The surface of CheW covered by the binder is a shallow, largely non-polar groove, built from the edges of several β-strands, the loop leading into them, and helices near the end of the chain. The target is the purine-binding chemotaxis protein CheW from *Alicyclobacillus*, a member of the adaptor family that links bacterial chemoreceptors to the kinase CheA. The binder is a 66-residue minibinder of three helices. Everything said here about structure and binding was computed, not measured.

Target, CheW: MSERQYILFSVADEQYGVPVEQVQSVERMLPIAHVPKTLPFIKGVVNLRGVVTPVLDLRERFGFPPAEADADTRIVVVQVERFLVGLIVDAVDDVVSIDASAVEPPPAMVGGVEAEYLHGVVRREDRVLILLNLTRVLSHAEERQLREAEKSVTG

Starting binder: MDYEEMHLSMMFFYQLNQFNEEKIEEFKEYLMEEVKKTDDEEVKEYMEEMIIEFYEFFVKYIEENQ

Predicted structure:
């Protein structure tokens, strides 16, 4: 109850974590179809076993210098509410258990992400682990919009 | 309507309803009606183009990828 498992991944020189429960899979790079007029950090979509899945470039989202994909590059497929989304990361590092008492309140912004969208931060050795809460980022805006659209379109 | 919200909302709606062509088409029409409430004519035209281009892209992509 007091511990939670996180999948750790790297983007540039920063290390991030998301709860294992939110991760559906870790994929090698897949063919990405560019969607016209998308935002820069939205690279496009992939066909993930028949599911059209948007893919976000976390380097671009967090404002880091671009880098070419290499052998370590992965797509971390997460489920947030009802949605699947792929996160392009530089590498997937480890799975760790983190005691809730070790989680510190986040600063106002870290890694290009506002504190509102974080579970918190954890200091490990001489690194800071940034724990993301993707549910808050996506459900605040997207969930409201989709619910209204679904009600308006059909039963 | 927030421009960033619209991008992600469309992608997730198309994901959730990728096997329901009627919902996908009705969603596009709903968005076209919502965008008419935008006061800035240049923004409105851009958003209308984006909505149509996303719809056409996703219909084709879904058909080609089953």
């Amino acid at each position: 109850m007091s511990e939670r498992q996180y999948i750790l991944f790297s983007v540039a020189d920063e290390q991030y974590g998301v709860p294992v429960e939110q991760v559906q899979s870790v994929e090698r790079m897949l063919p990405i179809a560019h969607v016209p007029k998308t935002l820069p950090f939205i690279k496009g979509v992939v066909n993930l076993r028949g599911v059209v899945t948007p893919v976000l470039d976390l380097r671009e989202r967090f404002g880091f210098p671009p880098a070419e994909a290499d052998a370590d590059t992965r797509i971390v497929v997460v489920q947030v509410e009802r949605f699947l989304v792929g996160l392009i990361v530089d590498a997937v590092d480890d799975v760790v258990s983190i005691d809730a008492s070790a989680v510190e309140p986040p600063p106002a912004m870290v890694g290009g992400v506002e504190a509102e969208y974080l579970h918190g931060v954890v200091r490990r050795e001489d690194r800071v682990l940034i724990l993301l809460n993707l549910t808050r980022v996506l459900s605040h805006a997207e969930e409201r919009q989709l619910r209204e659209a679904e009600k308006s379109v059909t039963g | 309507m927030d421009y960033e919200e619209m991008h992600l909302s469309m992608m997730f709606f198309y994901q959730l309803n990728q096997f329901n062509e009627e919902k996908i088409e009705e969603f596009k029409e709903y968005l076209m009606e919502e965008v008419k409430k935008t006061d800035d004519e240049e923004v409105k035209e851009y958003m209308e183009e984006m909505i149509i281009e996303f719809y056409e892209f996703f219909v084709k992509y879904i058909e080609e990828n089953q």

In the starting model, three regions of the target were in contact with the binder. The first was the loop from Ala33 to Ile42, where Lys37 supplied a positive charge amid mostly non-polar neighbors. The second was the strand surface, including Val45, Val52, Pro54, Phe83 and Val85. The third comprised the helical residues from Val137 to Thr154. Binder helix 1 crossed all three regions, with Phe12 set against Pro54, Phe83, Val85, Leu138 and Leu146. Helix 2 lay near Ala149 and Val153. Helix 3 placed Phe57, Phe58 and Tyr61 over Ala33, Val35, Val45 and Val52, while its Glu53 formed a salt bridge with Lys37. Each mutant below carried two mutations and was compared with the reference, the best design up to that point.

## Mutant 1: positions 17 and 30

The mutations were Asn17→Phe, at the end of helix 1, and Tyr30→Phe, in helix 2. Asn17 had only grazed the target's Glu150, whereas Tyr30 had rested against Ala149 and Ser152. The mutant was predicted to bind more weakly, and the starting design remained the reference. Neither new Phe held a lasting contact with the target, and contacts made by Phe13 with Glu150 and by Lys23 with Thr154 also disappeared. Loss of the polar Tyr30 hydroxyl near Ser152 may have contributed, but the two mutations were not separated.

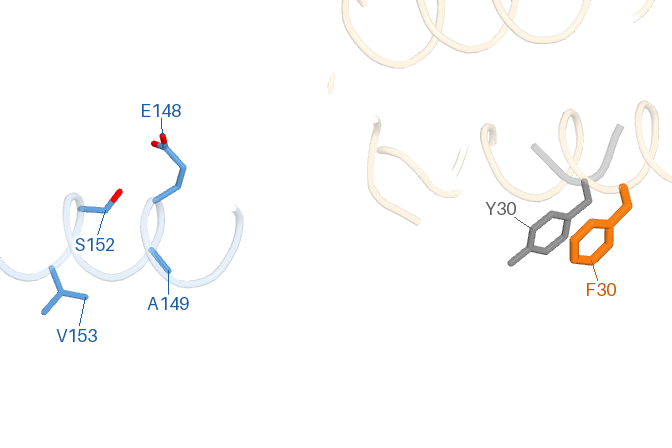
Close-up of Tyr30→Phe with target residues Glu148, Ala149, Ser152 and Val153; the old side chain is gray, the new one orange and the target's residues blue. The close-ups each come from a single predicted structure, whose polar contacts are dashed; the discussion ignores those that don't recur across predictions.

## Mutant 2: positions 4 and 5

Both mutations fell near the start of helix 1: Glu4→Trp and Glu5→Arg. Glu4 had touched Leu39 and Phe41 of the target loop, and Glu5 had touched Ala141. The calculation strongly disfavored the pair, so the reference was unchanged. The binder shifted in the model. Trp4 lost its steady contacts, while Arg5 hydrogen-bonded through its side chain to the backbone of Lys37 and Thr38 and lay against Leu39. His7 lost its own contacts with these same three residues. The bulk of Trp4 may have been hard to accommodate in the original pose, although Arg5 could equally have driven the shift.

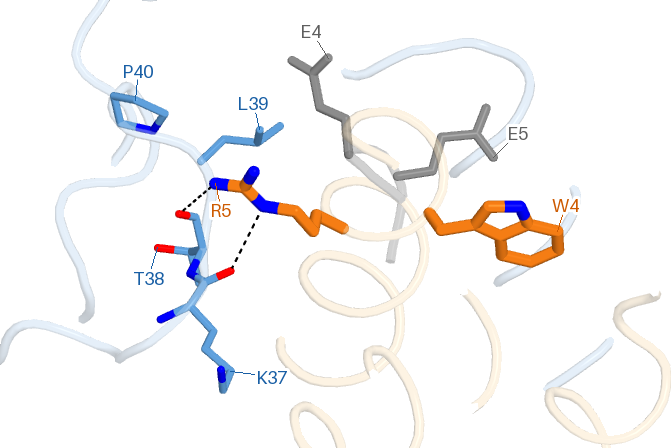
Close-up of Glu4→Trp and Glu5→Arg, the old binder laid onto the new pose, with target residues Lys37, Thr38, Leu39 and Pro40.

## Mutant 3: positions 26 and 61

Glu26→Lys, in helix 2, was combined with Tyr61→Phe, in helix 3. Glu26 had touched Val153. Tyr61 had lain against Ala33, Val45 and Val52, with its side chain hydrogen-bonded to the backbone of Asn47. A plain predicted gain followed, and this mutant became the new reference. Lys26 still touched Val153. Phe61 gave up the hydrogen bond but kept its neighbors and added packing against Val46 and Asn47. A fully non-polar ring probably suited this valine-rich patch, though the share owed to Lys26 is unknown.

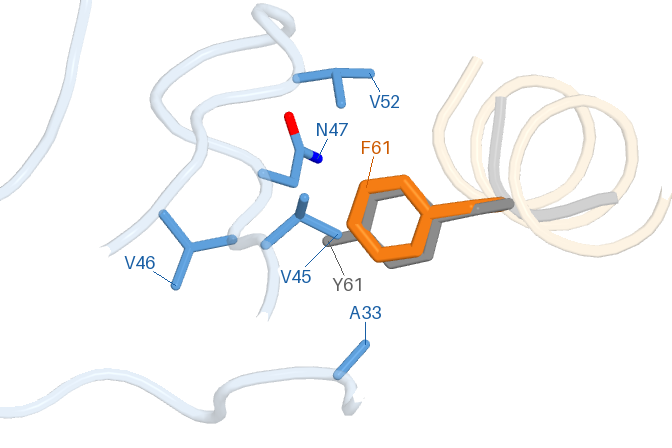
Close-up of Tyr61→Phe with target residues Ala33, Val45, Val46, Asn47 and Val52.

## Mutant 4: positions 5 and 7

The mutations were Glu5→Lys and His7→Gln, both in helix 1. In the new reference, Glu5 touched Ala141 and Glu142; His7 lay against Thr38 and Leu39 and hydrogen-bonded to the backbone of Lys37. The mutant ranked far lower and was not carried forward. The calculation did not settle on a trustworthy placement, so no new contacts can be described. Nor do the old ones explain the size of the loss, since Gln, like His, can form hydrogen bonds.

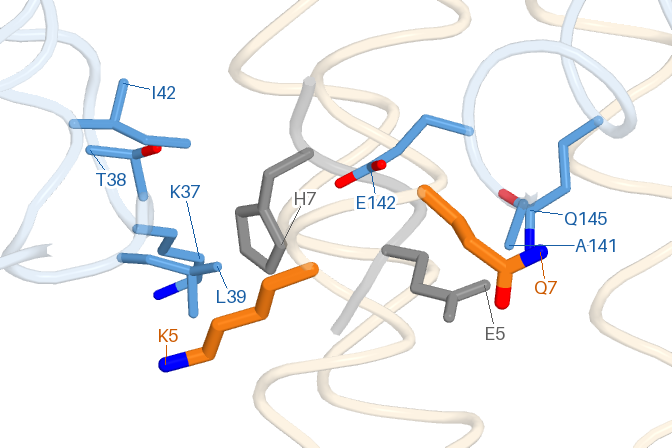
Close-up of Glu5→Lys and His7→Gln, the variant laid onto the earlier design's pose, with target residues Lys37, Thr38, Leu39, Ile42, Ala141, Glu142 and Gln145.

## Mutant 5: positions 16 and 58

Leu16→Phe, in helix 1, accompanied Phe58→Pro, in helix 3. Leu16 had touched Arg82 and Phe83, and Phe58 had filled a space beside Val35, Val45 and Val52. The modelled interaction became much weaker, leaving the reference in place. No reliable arrangement of the mutant on CheW emerged. Proline tends to break helices, and here it also replaced a large aromatic side chain, so it is the likelier cause; the effect of Phe16 remains unresolved.

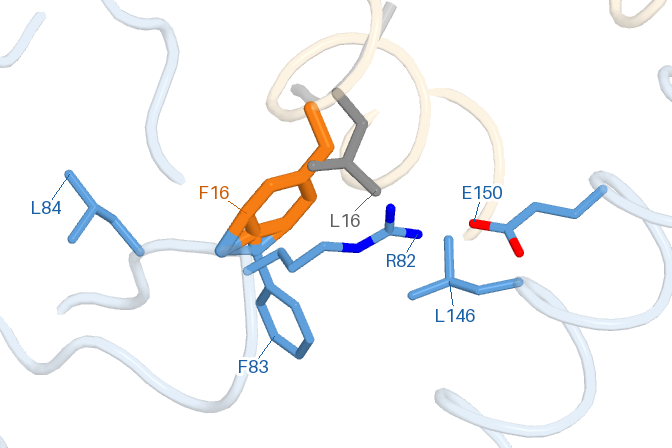
Close-up of Leu16→Phe with target residues Arg82, Phe83, Leu84, Leu146 and Glu150.

## Mutant 6: positions 13 and 57

This mutant combined Phe13→Leu in helix 1 with Phe57→Tyr in helix 3. Phe13 had contacted Leu146, Glu150 and Val153. Phe57 had been surrounded by Ala33, His34, Val35, Pro36 and Val45. Together the mutations brought a large predicted loss, and the reference stood. The binding pose was too uncertain to yield contacts. Leu13 offered less surface than Phe, and Tyr57 brought a hydroxyl into mainly non-polar surroundings; either change could have hurt.

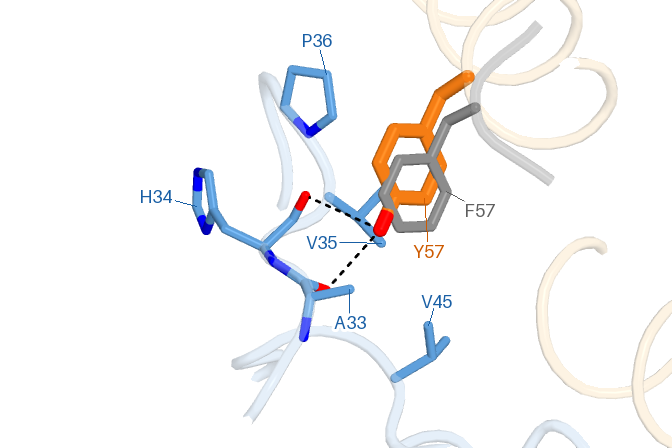
Close-up of Phe57→Tyr with target residues Ala33, His34, Val35, Pro36 and Val45.

## Mutant 7: positions 8 and 49

The mutations were Leu8→Glu in helix 1 and Glu49→Trp in helix 3. Leu8 had touched Ile42 and Glu142, while Glu49 had formed a salt bridge with Lys37. The calculation disfavored this mutant by a wide margin, and it was set aside. Its position on the target could not be assigned with confidence. The charges offer a plausible reason: Glu8 would have faced non-polar Ile42 and like-charged Glu142, while Trp49 could not replace the salt bridge.

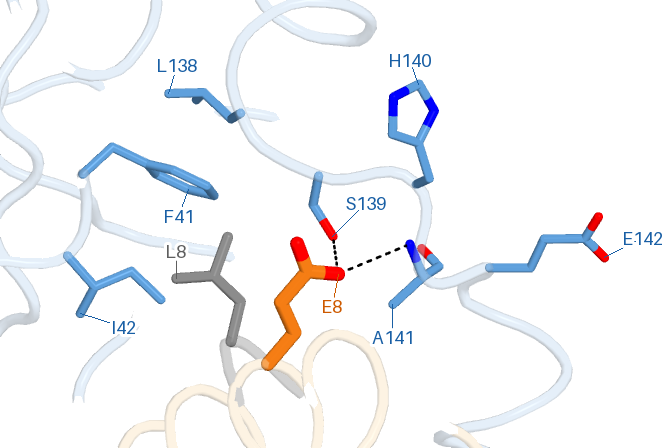
Close-up of Leu8→Glu with target residues Phe41, Ile42, Leu138, Ser139, His140, Ala141 and Glu142.

## Mutant 8: positions 12 and 53

Phe12→His, in helix 1, was paired with Glu53→Ile, in helix 3. Phe12 had lain against Pro54, Phe83 and Val85. Glu53 had contacted Lys37 and formed a salt bridge with it. Predicted binding was far weaker, and the reference did not change. His12 touched Phe83 and Leu146 but no longer reached Pro54 or Val85. Ile53 touched Pro36 and Lys37 without the salt bridge. Leu8 lost Ile42 and Glu142, and Leu16 lost Phe83. A smaller, more polar ring at position 12 probably suited the non-polar strand surface poorly, although the lost charge pair may also have mattered.

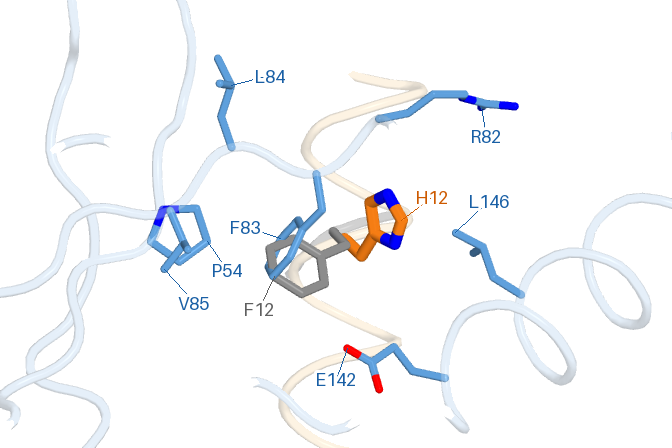
Close-up of Phe12→His with target residues Pro54, Arg82, Phe83, Leu84, Val85, Glu142 and Leu146.

## Mutant 9: positions 9 and 13

Two helix 1 residues changed: Ser9→Pro and Phe13→Leu. The Ser9 side chain had hydrogen-bonded to the backbone of Glu142, and Phe13 had packed beside Leu146, Glu150 and Val153. The mutant ranked far below the reference, which was retained. No dependable pose was obtained. Proline within helix 1 probably disturbed the helix and could not replace the serine's hydrogen bond, but Leu13 may have added to the loss.

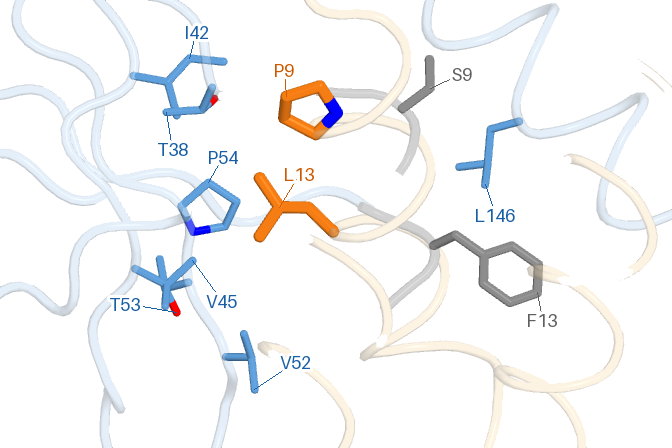
Close-up of Ser9→Pro and Phe13→Leu, the variant laid onto the earlier design's pose, with target residues Thr38, Ile42, Val45, Val52, Thr53, Pro54 and Leu146.

## Mutant 10: positions 12 and 61

Both mutations exchanged Phe for Tyr: Phe12→Tyr in helix 1 and Phe61→Tyr in helix 3. Phe12 had touched Pro54, Phe83 and Val85; Phe61 had covered Ala33, Val45, Val46, Asn47 and Val52. A plain predicted loss resulted, so both Phe residues stayed in the reference. Tyr12 kept Phe83 and Val85, exchanging Pro54 for Glu142. Tyr61 regained the hydrogen bond to the Asn47 backbone but lost packing against Val46 and Asn47. The added hydroxyls probably cost more non-polar contact than they repaid, though the data do not show which one mattered more.

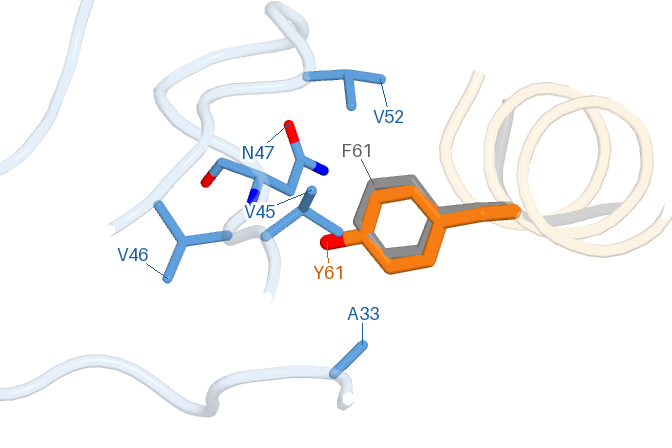
Close-up of Phe61→Tyr with target residues Ala33, Val45, Val46, Asn47 and Val52.

## Mutant 11: positions 5 and 24

Glu5→Lys, in helix 1, was combined with Ile24→Met, in helix 2. Glu5 had touched Ala141 and Glu142, whereas Ile24 had no steady contact with CheW. The modelled interaction weakened greatly, and the mutant was not adopted. The binder took up a different pose, with Lys5 against Leu39 and Met24 still free of the target. These contacts record the change of position but do not explain it.

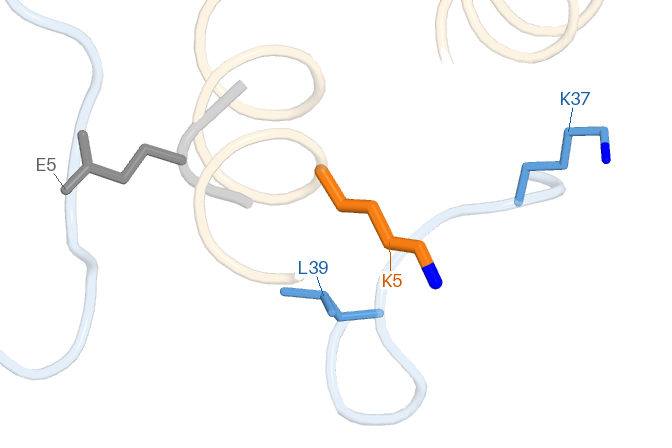
Close-up of Glu5→Lys, the old binder laid onto the new pose, with target residues Lys37 and Leu39.

## Mutant 12: positions 13 and 53

The mutations were Phe13→Ile in helix 1 and Glu53→Asp in helix 3. Phe13 had contacted Leu146, Glu150 and Val153, and Glu53 had been paired with Lys37. A large predicted loss left the reference as before. The model gave no firm placement from which to read contacts. Ile lacks the broad aromatic face of Phe, while Asp keeps the charge of Glu on a shorter side chain. Either difference might have weakened the interface.

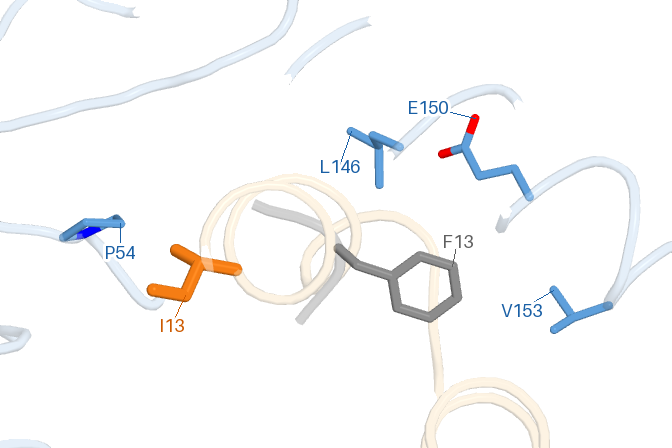
Close-up of Phe13→Ile, the variant laid onto the earlier design's pose, with target residues Pro54, Leu146, Glu150 and Val153.

## Mutant 13: positions 16 and 26

Leu16→Thr, in helix 1, was joined by Lys26→Ala, in helix 2. Leu16 had touched Arg82 and Phe83, and Lys26 had touched Val153. Predicted binding was essentially level with the reference, which was kept. Thr16 retained Phe83 but lost Arg82, and Ala26 still met Val153. Elsewhere, Tyr46 lost its hydrogen bond to the Lys37 backbone and Phe54 lost Thr38. The contact with Val153 evidently did not need a charged side chain, which may be why Ala26 was tolerated.

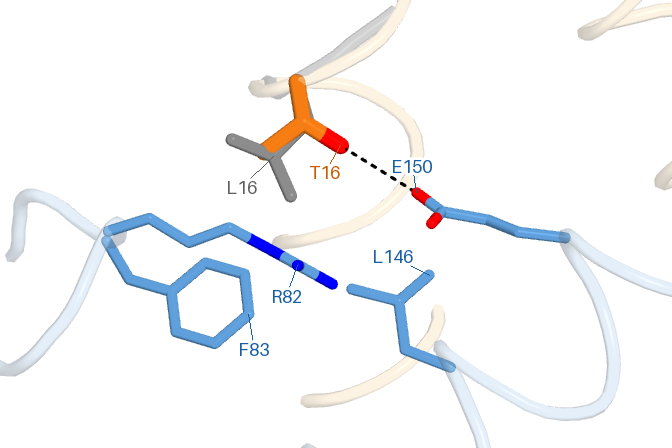
Close-up of Leu16→Thr with target residues Arg82, Phe83, Leu146 and Glu150.

## Mutant 14: positions 4 and 58

The mutations were Glu4→Phe in helix 1 and Phe58→Val in helix 3. In the reference, Glu4 only brushed Leu39, but Phe58 was well placed beside Val35, Val45 and Val52. The mutant ranked much lower, and neither mutation was carried forward. Phe4 did gain packing against Leu39 and Phe41, while Val58 held no steady contact at all. The smaller Val probably failed to fill the space left by Phe58, a loss that the new contacts at position 4 did not offset.

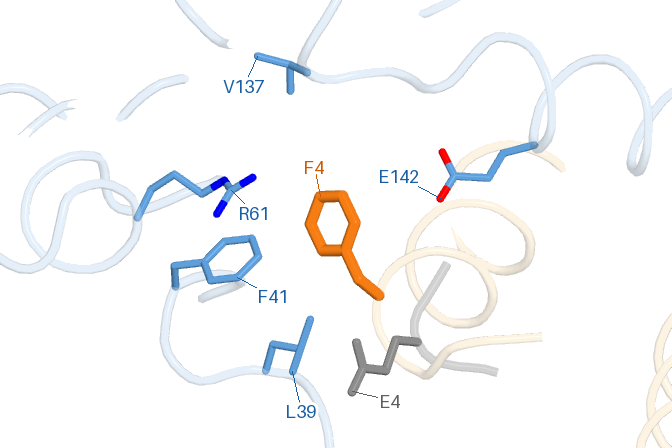
Close-up of Glu4→Phe with target residues Leu39, Phe41, Arg61, Val137 and Glu142.

## Mutant 15: positions 2 and 5

Asp2→Ser lay in the loop before helix 1, and Glu5→Arg lay within the helix. Asp2 had made only slight contact with Gln145, and Glu5 had touched Ala141 and Glu142. The calculation heavily disfavored the combination, and the reference remained. It returned no convincing pose. Arg5 had also been present in mutant 2, again with a second mutation, which raises suspicion without proving the cause. The modest contacts of the old residues do not account for so large a loss.

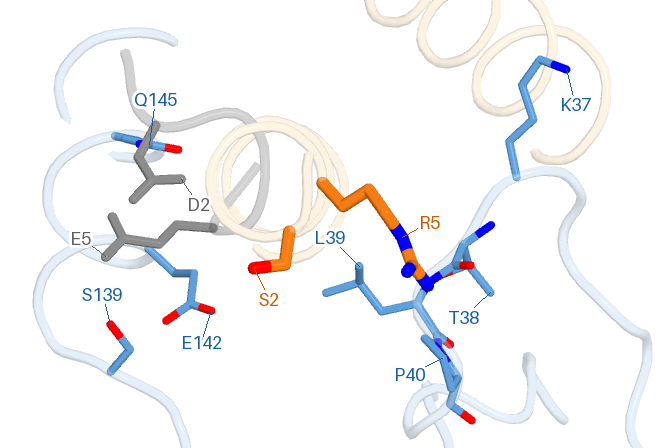
Close-up of Asp2→Ser and Glu5→Arg, the variant laid onto the earlier design's pose, with target residues Lys37, Thr38, Leu39, Pro40, Ser139, Glu142 and Gln145.

## Mutant 16: positions 5 and 9

Here Glu5→Lys was combined with Ser9→Asp, both in helix 1. Glu5 had touched Ala141 and Glu142, and the Ser9 side chain had hydrogen-bonded to the Glu142 backbone. The predicted change was negligible, so the reference was not replaced. Lys5 kept Ala141 but not Glu142, and Asp9 made only slight contact with Ala141, Gln145 and Leu146. The negative charge of Asp9 may have been unwelcome near Glu142, yet the lost hydrogen bond carried no clear net cost in this pair.

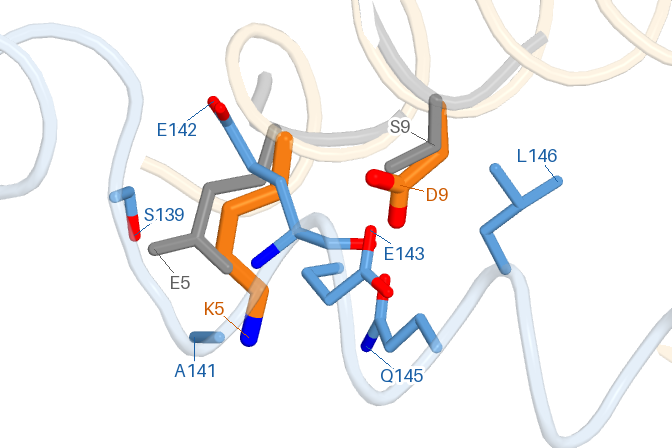
Close-up of Glu5→Lys and Ser9→Asp with target residues Ser139, Ala141, Glu142, Glu143, Gln145 and Leu146.

## Mutant 17: positions 4 and 61

The mutations were Glu4→Lys in helix 1 and Phe61→Trp in helix 3. Glu4 had grazed Leu39, and Phe61 had covered Ala33, Val45, Val46, Asn47 and Val52. In the calculation the mutant matched the reference without surpassing it, and the reference was retained. Lys4 still only grazed Leu39. Trp61 kept every neighbor except Ala33, while Gln15 gained Val52 and Phe54 gained Lys37. Trp is also large and aromatic, which probably let it preserve most of the packing.

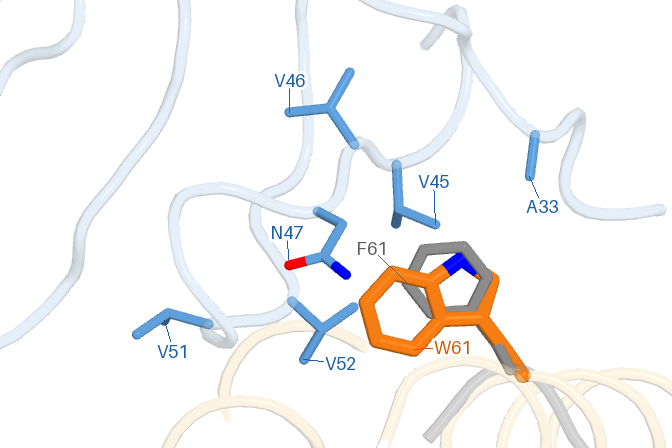
Close-up of Phe61→Trp with target residues Ala33, Val45, Val46, Asn47, Val51 and Val52.

## Mutant 18: positions 7 and 16

His7→Gln and Leu16→Tyr both lay in helix 1. His7 had touched Thr38 and Leu39 and hydrogen-bonded to the Lys37 backbone; Leu16 had touched Arg82 and Phe83. The mutant was predicted to bind more tightly, a plain gain, and replaced the reference. The Gln7 side chain hydrogen-bonded to the backbone of both Lys37 and Leu39 and still packed against Thr38. Tyr16 kept Arg82 but lost Phe83. Phe12 gained Glu142 and Glu53 gained Pro36, while Tyr46 lost its hydrogen bond to Lys37. The additional hydrogen bond from Gln7 is a likely contributor, but the effect of Tyr16 was not isolated.

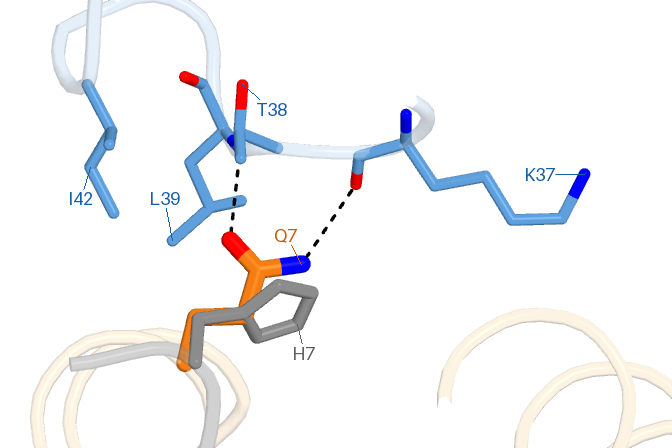
Close-up of His7→Gln with target residues Lys37, Thr38, Leu39 and Ile42.

## The final design

Mutant 18 was the best design overall, and its predicted binding was far better than that of the starting binder. It differed from the start by four mutations: His7→Gln, Leu16→Tyr, Glu26→Lys and Tyr61→Phe.

Final binder: MDYEEMQLSMMFFYQYNQFNEEKIEKFKEYLMEEVKKTDDEEVKEYMEEMIIEFYEFFVKFIEENQ

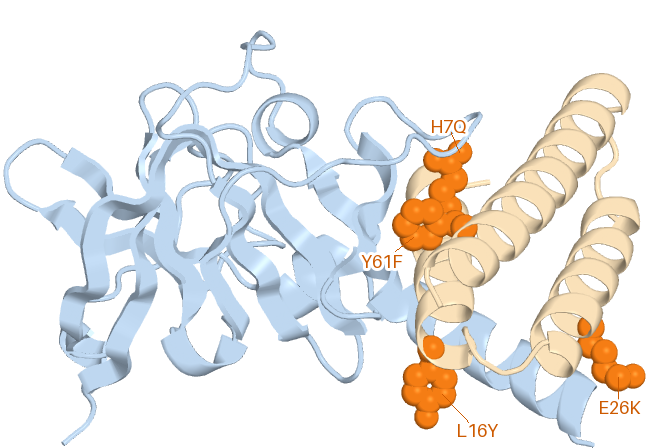
The whole final complex, with the target in pale blue, the binder in pale orange and the side chains that differ from the start as orange spheres.

## What this surface asks of a binder

The predictions favor large, non-polar side chains over the strands and the adjoining loop. Phe12 served Pro54, Phe83 and Val85; both His and Tyr there appeared in lower-ranked mutants. Phe57 and Phe58 covered Val35 and Val45, and every replacement tried at either position accompanied a large loss. At position 61, Phe was favored over Tyr, while Trp was about as good. Phe13, facing Leu146, is best kept, since mutants with Leu or Ile there all fared badly. Because every mutation had a partner, these are preferences rather than isolated effects.

Around Lys37, the predictions favor acidic side chains at positions 49 and 53. Replacing either accompanied a large loss, even when Asp kept the charge at 53. Gln7 suited the exposed backbone of Lys37 and Leu39, although it also occurred in a failed mutant with Lys5. Gln15 and Gln18 hydrogen-bonded to the strand backbone in the final model and were never varied, so they are sensible to keep but untested.

Other positions were more forgiving. Position 26 accepted Lys or Ala against Val153, and position 16 accepted Leu, Thr or Tyr near Arg82. Position 5 is best left as Glu: Lys gave mixed results, and both mutants with Arg ranked far lower. What the predictions advise against is proline within the binding helices, a charge in place of Leu8 beside Ile42, and smaller or more polar substitutes for the central Phe residues.